Redesigning a minibinder against a gammaproteobacterial leucine-rich repeat protein

The target was a leucine-rich repeat domain-containing protein from Gammaproteobacteria.

Target sequence: MDNRKWWNQLDDNWKNVFNKAISIKGEPTDSDLEQIVNLQKLDCPDKNEISDLEPLSDLEPLRTLTNLQELDCSGNEISDLEPLRALTNLRELDCYKNQLSDLEPLRALTNLQTLDCSKNEIGWWNMRKFKKAVPNCEVYS

Starting binder sequence: SPESLDDLSDEEKALFDEWMRMPATRARVDAEFGPPEEDPRGGDDRRIPRDLSEEDEEKLFRLFQVYLAEQRRAGRIQ

A model of the two together, with the target as the first chain:
């Protein structure tokens, strides 16, 4: 994927998230975009007292960030984790206080060591399937 | 009728999820298996779900069977 084409398809919320992640303002250079698509850690929580960003609901921008090891998307309005399915380097995921009901996209992420899915709507059966598939993951729910 | 948690129909699984959310059920389950571990970071609603052995899952199923029988007698499920 052309990094500039990928960037140009992002909404302003995601552009702000990524600019903050690498401490820049304005339009990223090609070198900045290379840094962004190779991120190992991304923080995009919404729950601060004052926020200029609307809550995130669509994780599609993350689908190709295959180097990602740590993701914090807590306090948003996320209901679909499918974009994370192929992020096999993920070790820590904080999706506290979202709108999740199905952890199925995470069941092949065998490197996942910590999952916070507290304050979602995940049923007992869905959680049981996840814990059986990723038994070494420490889960908060 | 089911003989284990693995034998529950989709309708019975949905009922199980409702049953597990009831405060009385949570109290009964905590009495049987101990309360869930708290997040060591403290002070919030974060909990570590219990790892139930096969024996523990059988005990949980027996608790649910009482509730399931009550729902059948009341005509709320088949």
């Amino acid at each position: 994927m052309d990094n500039r084409k990928w960037w140009n398809q992002l909404d302003d919320n995601w552009k702000n998230v990524f600019n903050k992640a690498i401490s820049i303002k304005g339009e990223p250079t090609d070198s900045d975009l290379e840094q962004i698509v190779n991120l190992q850690k991304l923080d995009c929580p919404d729950k601060n007292e004052i926020s200029d960003l609307e809550p995130l609901s669509d994780l599609e921008p993350l689908r190709t960030l295959t180097n990602l090891q740590e993701l914090d998307c807590s306090g948003n309005e996320i209901s679909d984790l499918e974009p994370l399915r192929a992020l096999t380097n993920l070790r820590e995921l904080d999706c506290y206080k979202n709108q999740l009901s199905d952890l199925e996209p995470l069941r092949a992420l065998t490197n996942l060591q910590t999952l916070d899915c507290s304050k979602n709507e995940i049923g007992w059966w869905n959680m049981r399937k996840f814990k059986k598939a990723v038994p070494n993951c420490e889960v908060y729910s | 009728s089911p003989e284990s948690l693995d034998d529950l129909s989709d309708e019975e699984k949905a009922l199980f999820d409702e049953w597990m959310r009831m405060p009385a059920t949570r109290a009964r389950v905590d009495a049987e298996f101990g309360p869930p571990e708290e997040d060591p970071r403290g002070g919030d609603d974060r909990r570590i779900p219990r790892d139930l052995s096969e024996e523990d899952e059988e005990k949980l199923f027996r608790l649910f069977q009482v509730y399931l029988a009550e729902q059948r007698r009341a005509g709320r499920i088949q």

All structures and binding outcomes here were computed, and none was checked by experiment.

The first mutant, D51V, replaced a binder loop aspartate that formed a salt bridge with target Lys131. It was predicted to be neutral, and the starting design remained the reference. Val51 only grazed the lysine, which suggested that the bridge contributed little.

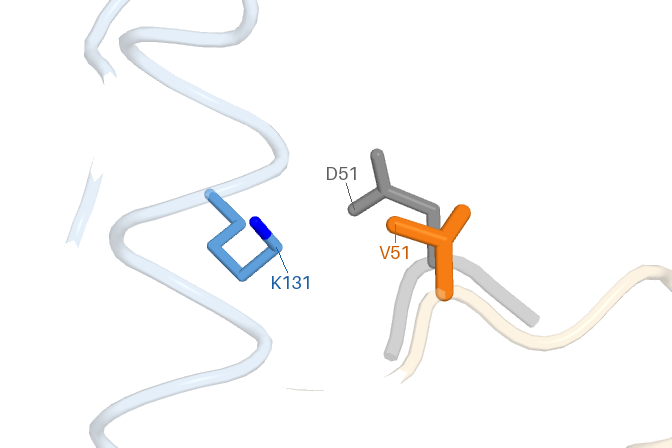
D51V beside target Lys131, with the old side chain in gray, the new one in orange and the target in blue. Here and below, any dashes link polar atoms that lie close in one sampled model; the description keeps to bonds found in a majority of the models.

D6Q/R47W altered binder Asp6, salt-bridged to target Arg128, and binder Arg47, whose backbone hydrogen-bonded to that of target Ser141. Computed binding went down, and the pair was dropped. The mutant could not be placed reliably on the target, so the lost charge and the added bulk both remained possible causes.

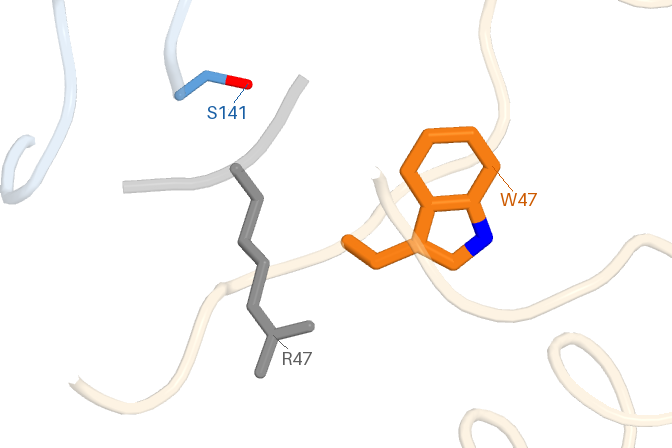
R47W near target Ser141, with the mutant laid onto the reference pose.

P49V/D51V combined the earlier valine with a replacement of binder Pro49, a loop residue resting on target Val139. The modelled interface improved, and this mutant became the reference. Val49 made a backbone hydrogen bond with target Val139 and also touched target Met127 and Ser141, while binder Ile48 gained contact with target Glu138. Since D51V alone had been neutral, P49V was the likely cause: unlike proline, valine has a backbone NH to offer the target's strand.

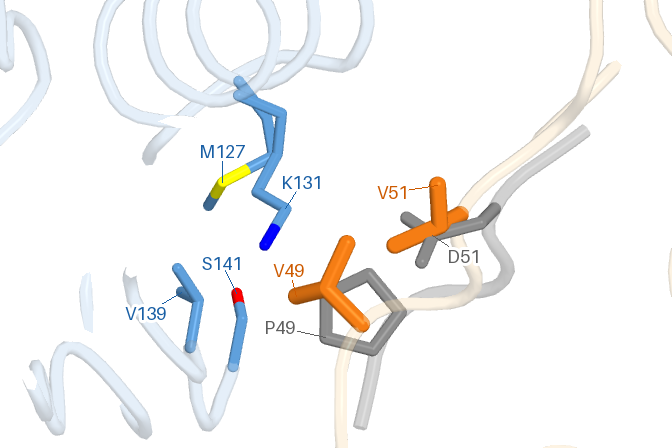
P49V/D51V with target Met127, Lys131, Val139 and Ser141.

F16Y added a hydroxyl to Phe16, which lay in the binder's first helix against target Trp124 and Trp125. The mutant underperformed in silico and was set aside. Tyr16 still touched both tryptophans, but packing was lost between binder Ile48, Glu57 and Leu60 and target Glu138, Arg128 and Trp124, respectively. A polar tip may have been hard to accommodate at this hydrophobic patch.

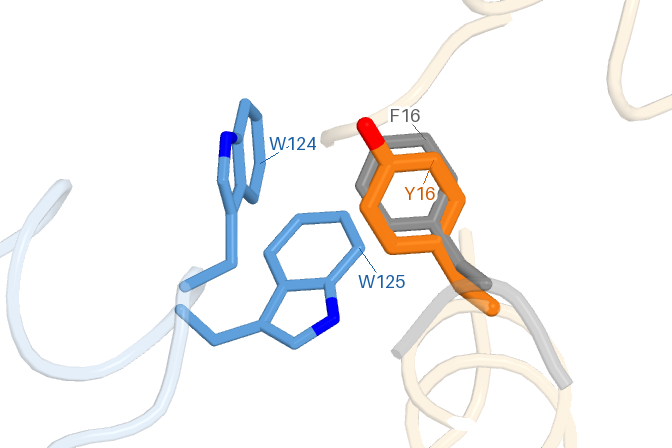
F16Y against target Trp124 and Trp125.

L5W/D6W placed two tryptophans in the binder's N-terminal loop, where Leu5 touched target Trp124 and Trp125 and Asp6 paired with target Arg128. The pair was predicted to impair binding severely and was rejected. Trp5 kept the leucine's partners, but Trp6 hardly reached the arginine, and binder Lys13 lost its backbone hydrogen bond to target Trp125. Crowding, the missing salt bridge or both could have been responsible.

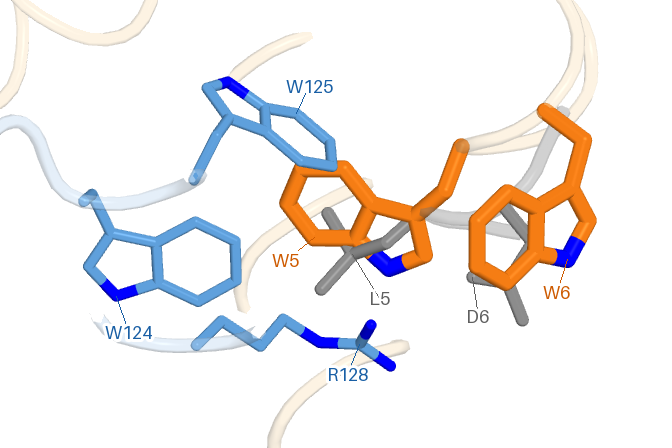
L5W/D6W with target Trp124, Trp125 and Arg128.

D17N/E57R changed Asp17 in the binder's first helix, hydrogen-bonded to the backbone of target Trp124, and Glu57 in its third helix, salt-bridged to target Arg128. Computed binding fell sharply, and the reference stood. No dependable bound arrangement emerged. An arginine facing target Arg128 would plausibly be repelled, although that effect could not be separated from the neutralization of Asp17.

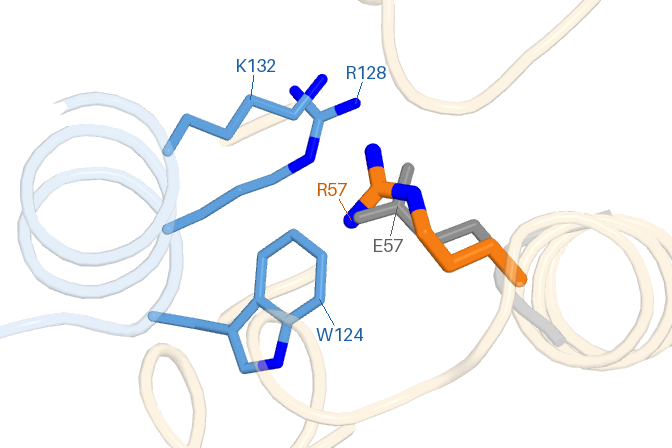
E57R laid onto the reference pose, near target Trp124, Arg128 and Lys132.

R41L/V49I replaced binder Arg41, by then only brushing target Asp116 and Tyr140, and binder Val49, seated among target Met127, Val139 and Ser141. The combination was predicted to be deleterious and was not kept. Leu41 had no lasting contact, while Ile49 touched only target Ser141 and lacked the backbone bond to Val139. The larger side chain may have pushed the loop off the strand.

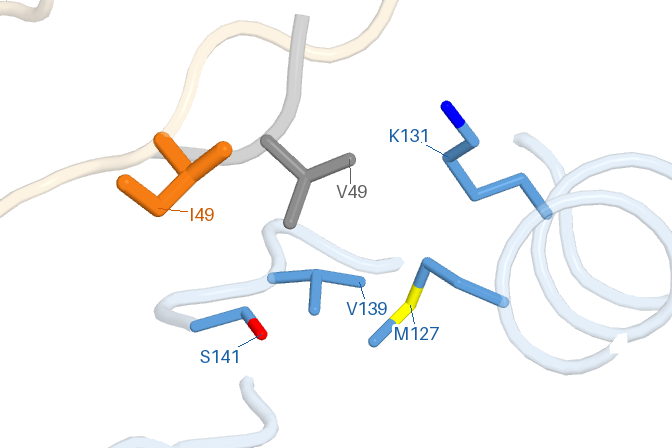
V49I among target Met127, Lys131, Val139 and Ser141.

R41N changed only that loosely engaged loop arginine. Computed binding stayed about level, so the reference was retained. Asn41 made no persistent contact with the target. The arginine thus seemed dispensable, which pointed tentatively to V49I as the trouble in the preceding mutant.

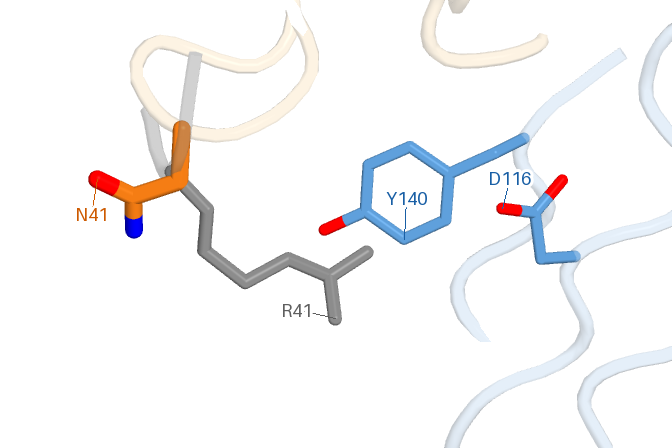
R41N near target Asp116 and Tyr140.

I48K put a positive charge in place of binder Ile48, a loop residue lying across target Glu138 and Tyr140. This mutant outperformed the reference in silico and took its place. Lys48 kept both contacts and added a salt bridge to Glu138. Its hydrocarbon stem probably stood in for the isoleucine while its amino group complemented the acid.

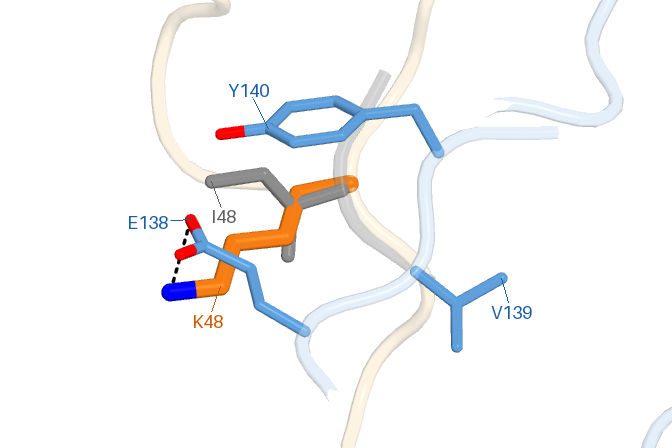
I48K alongside target Glu138, Val139 and Tyr140.

F16E introduced an acid where binder Phe16 met target Trp124 and Trp125. The modelled interface deteriorated greatly, and phenylalanine was retained. Glu16 touched only Trp124, and target Trp125 also lost its packing with binder Leu5 and its hydrogen bond with binder Lys13. As with tyrosine, a polar group appeared to suit this spot poorly, and a full charge much more so.

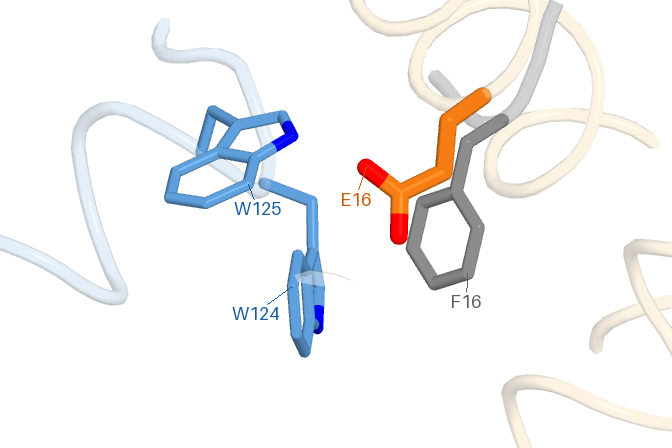
F16E beside target Trp124 and Trp125.

E57P replaced binder Glu57, which leaned on target Arg128 and paired with its charge. It was predicted to be strongly deleterious and was discarded. Pro57 scarcely touched the arginine, and the binder shifted: its Asp6 gained a salt bridge to target Lys132, while its Asp39 and Asp45 lost interactions with target Tyr140, Tyr96 and Lys119. Both mutants lacking Glu57 had fared very poorly, suggesting that the acid mattered, though proline may also have distorted the helix.

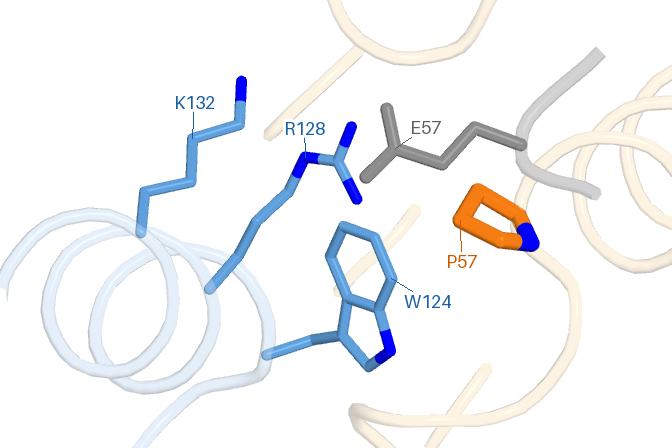
E57P with target Trp124, Arg128 and Lys132.

V49A/E54P shortened binder Val49, then in contact with target Met127, Lys131, Val139 and Ser141, and replaced third-helix Glu54, which had no regular partner on the target. Computed binding declined, and neither replacement was carried forward. Ala49 kept the backbone bond and packing with Val139 but lost the other contacts. New salt bridges from binder Asp45 and Arg46 to target Lys119 and Asp94 did not compensate. Alanine probably underfilled the site, though the proline may have had its own cost.

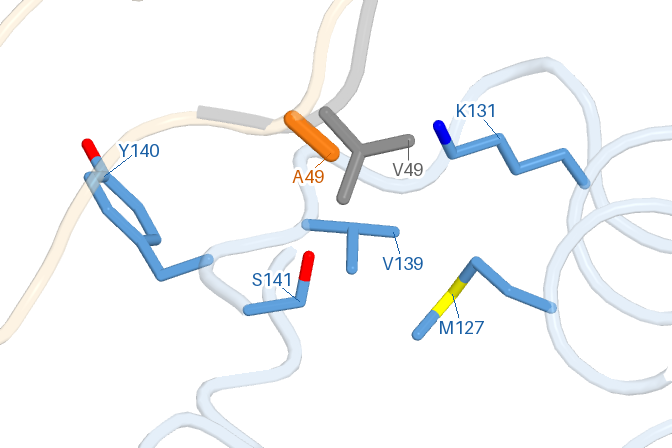
V49A with target Met127, Lys131, Val139, Tyr140 and Ser141.

L5F set an aromatic ring where binder Leu5 touched target Trp124 and Trp125. The mutant underperformed by a wide margin in silico, and leucine stayed. Phe5 reached both tryptophans, but binder Asp17 traded its hydrogen bond to the Trp124 backbone for one to Trp125, and binder Met20 lost contact with Trp124. Together with L5W/D6W, this suggested that a ring at position 5 disturbed the neighboring interactions.

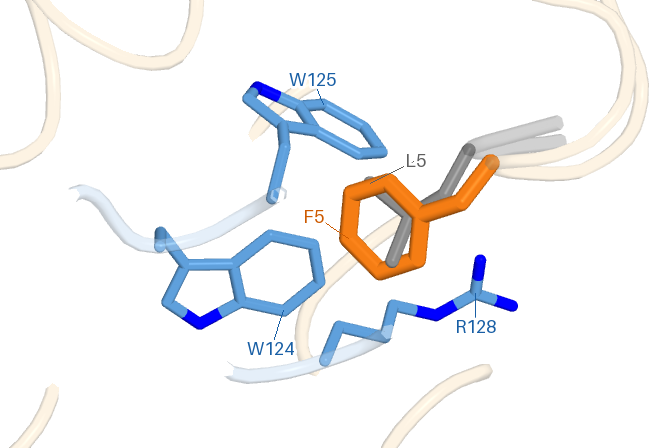
L5F near target Trp124, Trp125 and Arg128.

R47G removed the side chain of binder Arg47, which held target Ser141 through a bond between their backbones. It was predicted to impair binding and was not adopted. The bond survived, but binder Asp45 lost its hydrogen bond to target Tyr96, and binder Met20 left target Trp124. The contacts at position 47 did not explain the result; glycine may have made the loop too flexible.

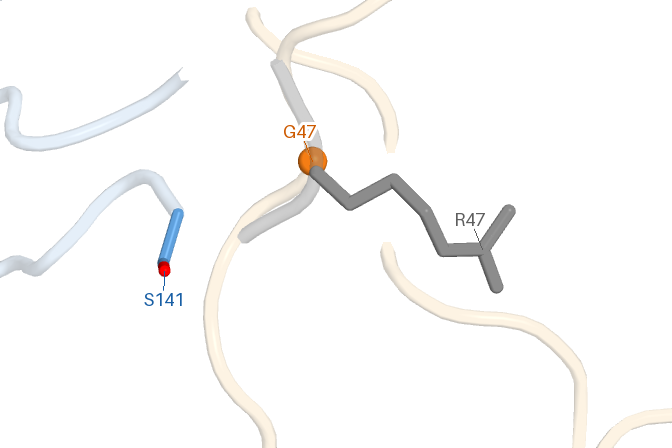
R47G next to target Ser141.

F16M/L52Y replaced binder Phe16, on target Trp124 and Trp125, and binder Leu52, a loop residue that only skimmed Trp124. Computed binding went up, making this the new reference. Met16 kept both tryptophan contacts, Tyr52 settled against Trp124, and binder Asp17 gained a hydrogen bond to the backbone of Trp125. A flexible, nonpolar methionine and a longer-reaching tyrosine may have enclosed the tryptophans better, but neither was tested alone.

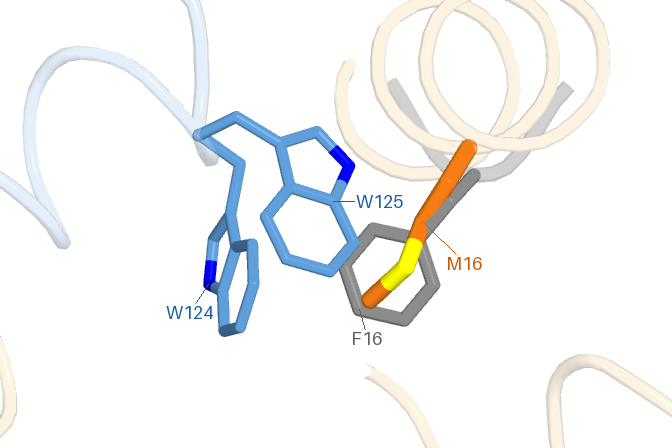
F16M against target Trp124 and Trp125.

R41V replaced binder Arg41, which had only a marginal contact with target Asp116. It was predicted to be neutral, and the reference was unchanged. Like leucine and asparagine before it, Val41 found no stable partner, consistent with a position at the fringe of the interface.

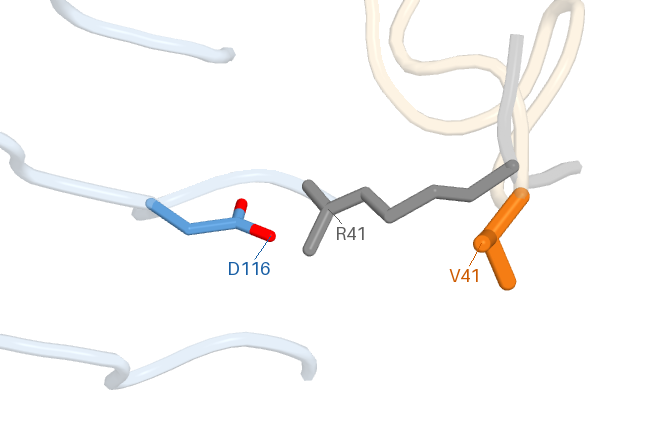
R41V near target Asp116.

The best design carried F16M/I48K/P49V/D51V/L52Y. Its interface was modelled with confidence, and it was predicted to bind far better than the starting design.

Final binder sequence: SPESLDDLSDEEKALMDEWMRMPATRARVDAEFGPPEEDPRGGDDRRKVRVYSEEDEEKLFRLFQVYLAEQRRAGRIQ

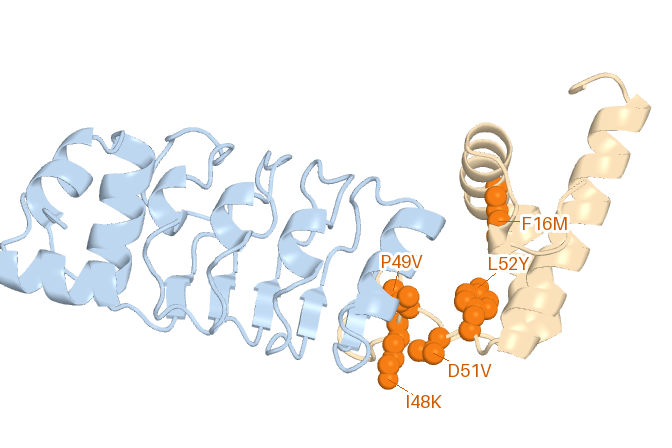
The whole final complex, with the target in pale blue, the binder in pale orange and the side chains that differ from the start as orange spheres.

The predictions favored a binder that surrounded target Trp124 and Trp125 with largely hydrophobic side chains: Leu5, Leu8, Met16, Met20, Tyr52 and Leu60, supported by hydrogen bonds from binder Asp17 and the backbone of binder Lys13. Next to this patch, they favored keeping the acids at binder positions 6 and 57, both paired with target Arg128.

Along target Glu138 to Ser141, they favored a loop with backbone hydrogen bonds at binder positions 47 and 49, a lysine at 48 to meet Glu138, and a valine-sized side chain at 49. Binder Asp45 and Arg46 extended the interface to target Tyr96, Asp116, Ser118 and Lys119 but were never varied, whereas the charges at binder positions 41 and 51 appeared dispensable. The models argued against aromatic rings at binder position 5, polar or charged groups at 16, glycine at 47, and proline at 49 or 57. Less certainly, because the evidence came from paired replacements, they also disfavored a larger or smaller side chain at 49 and the removal of the acid at 6 or 17.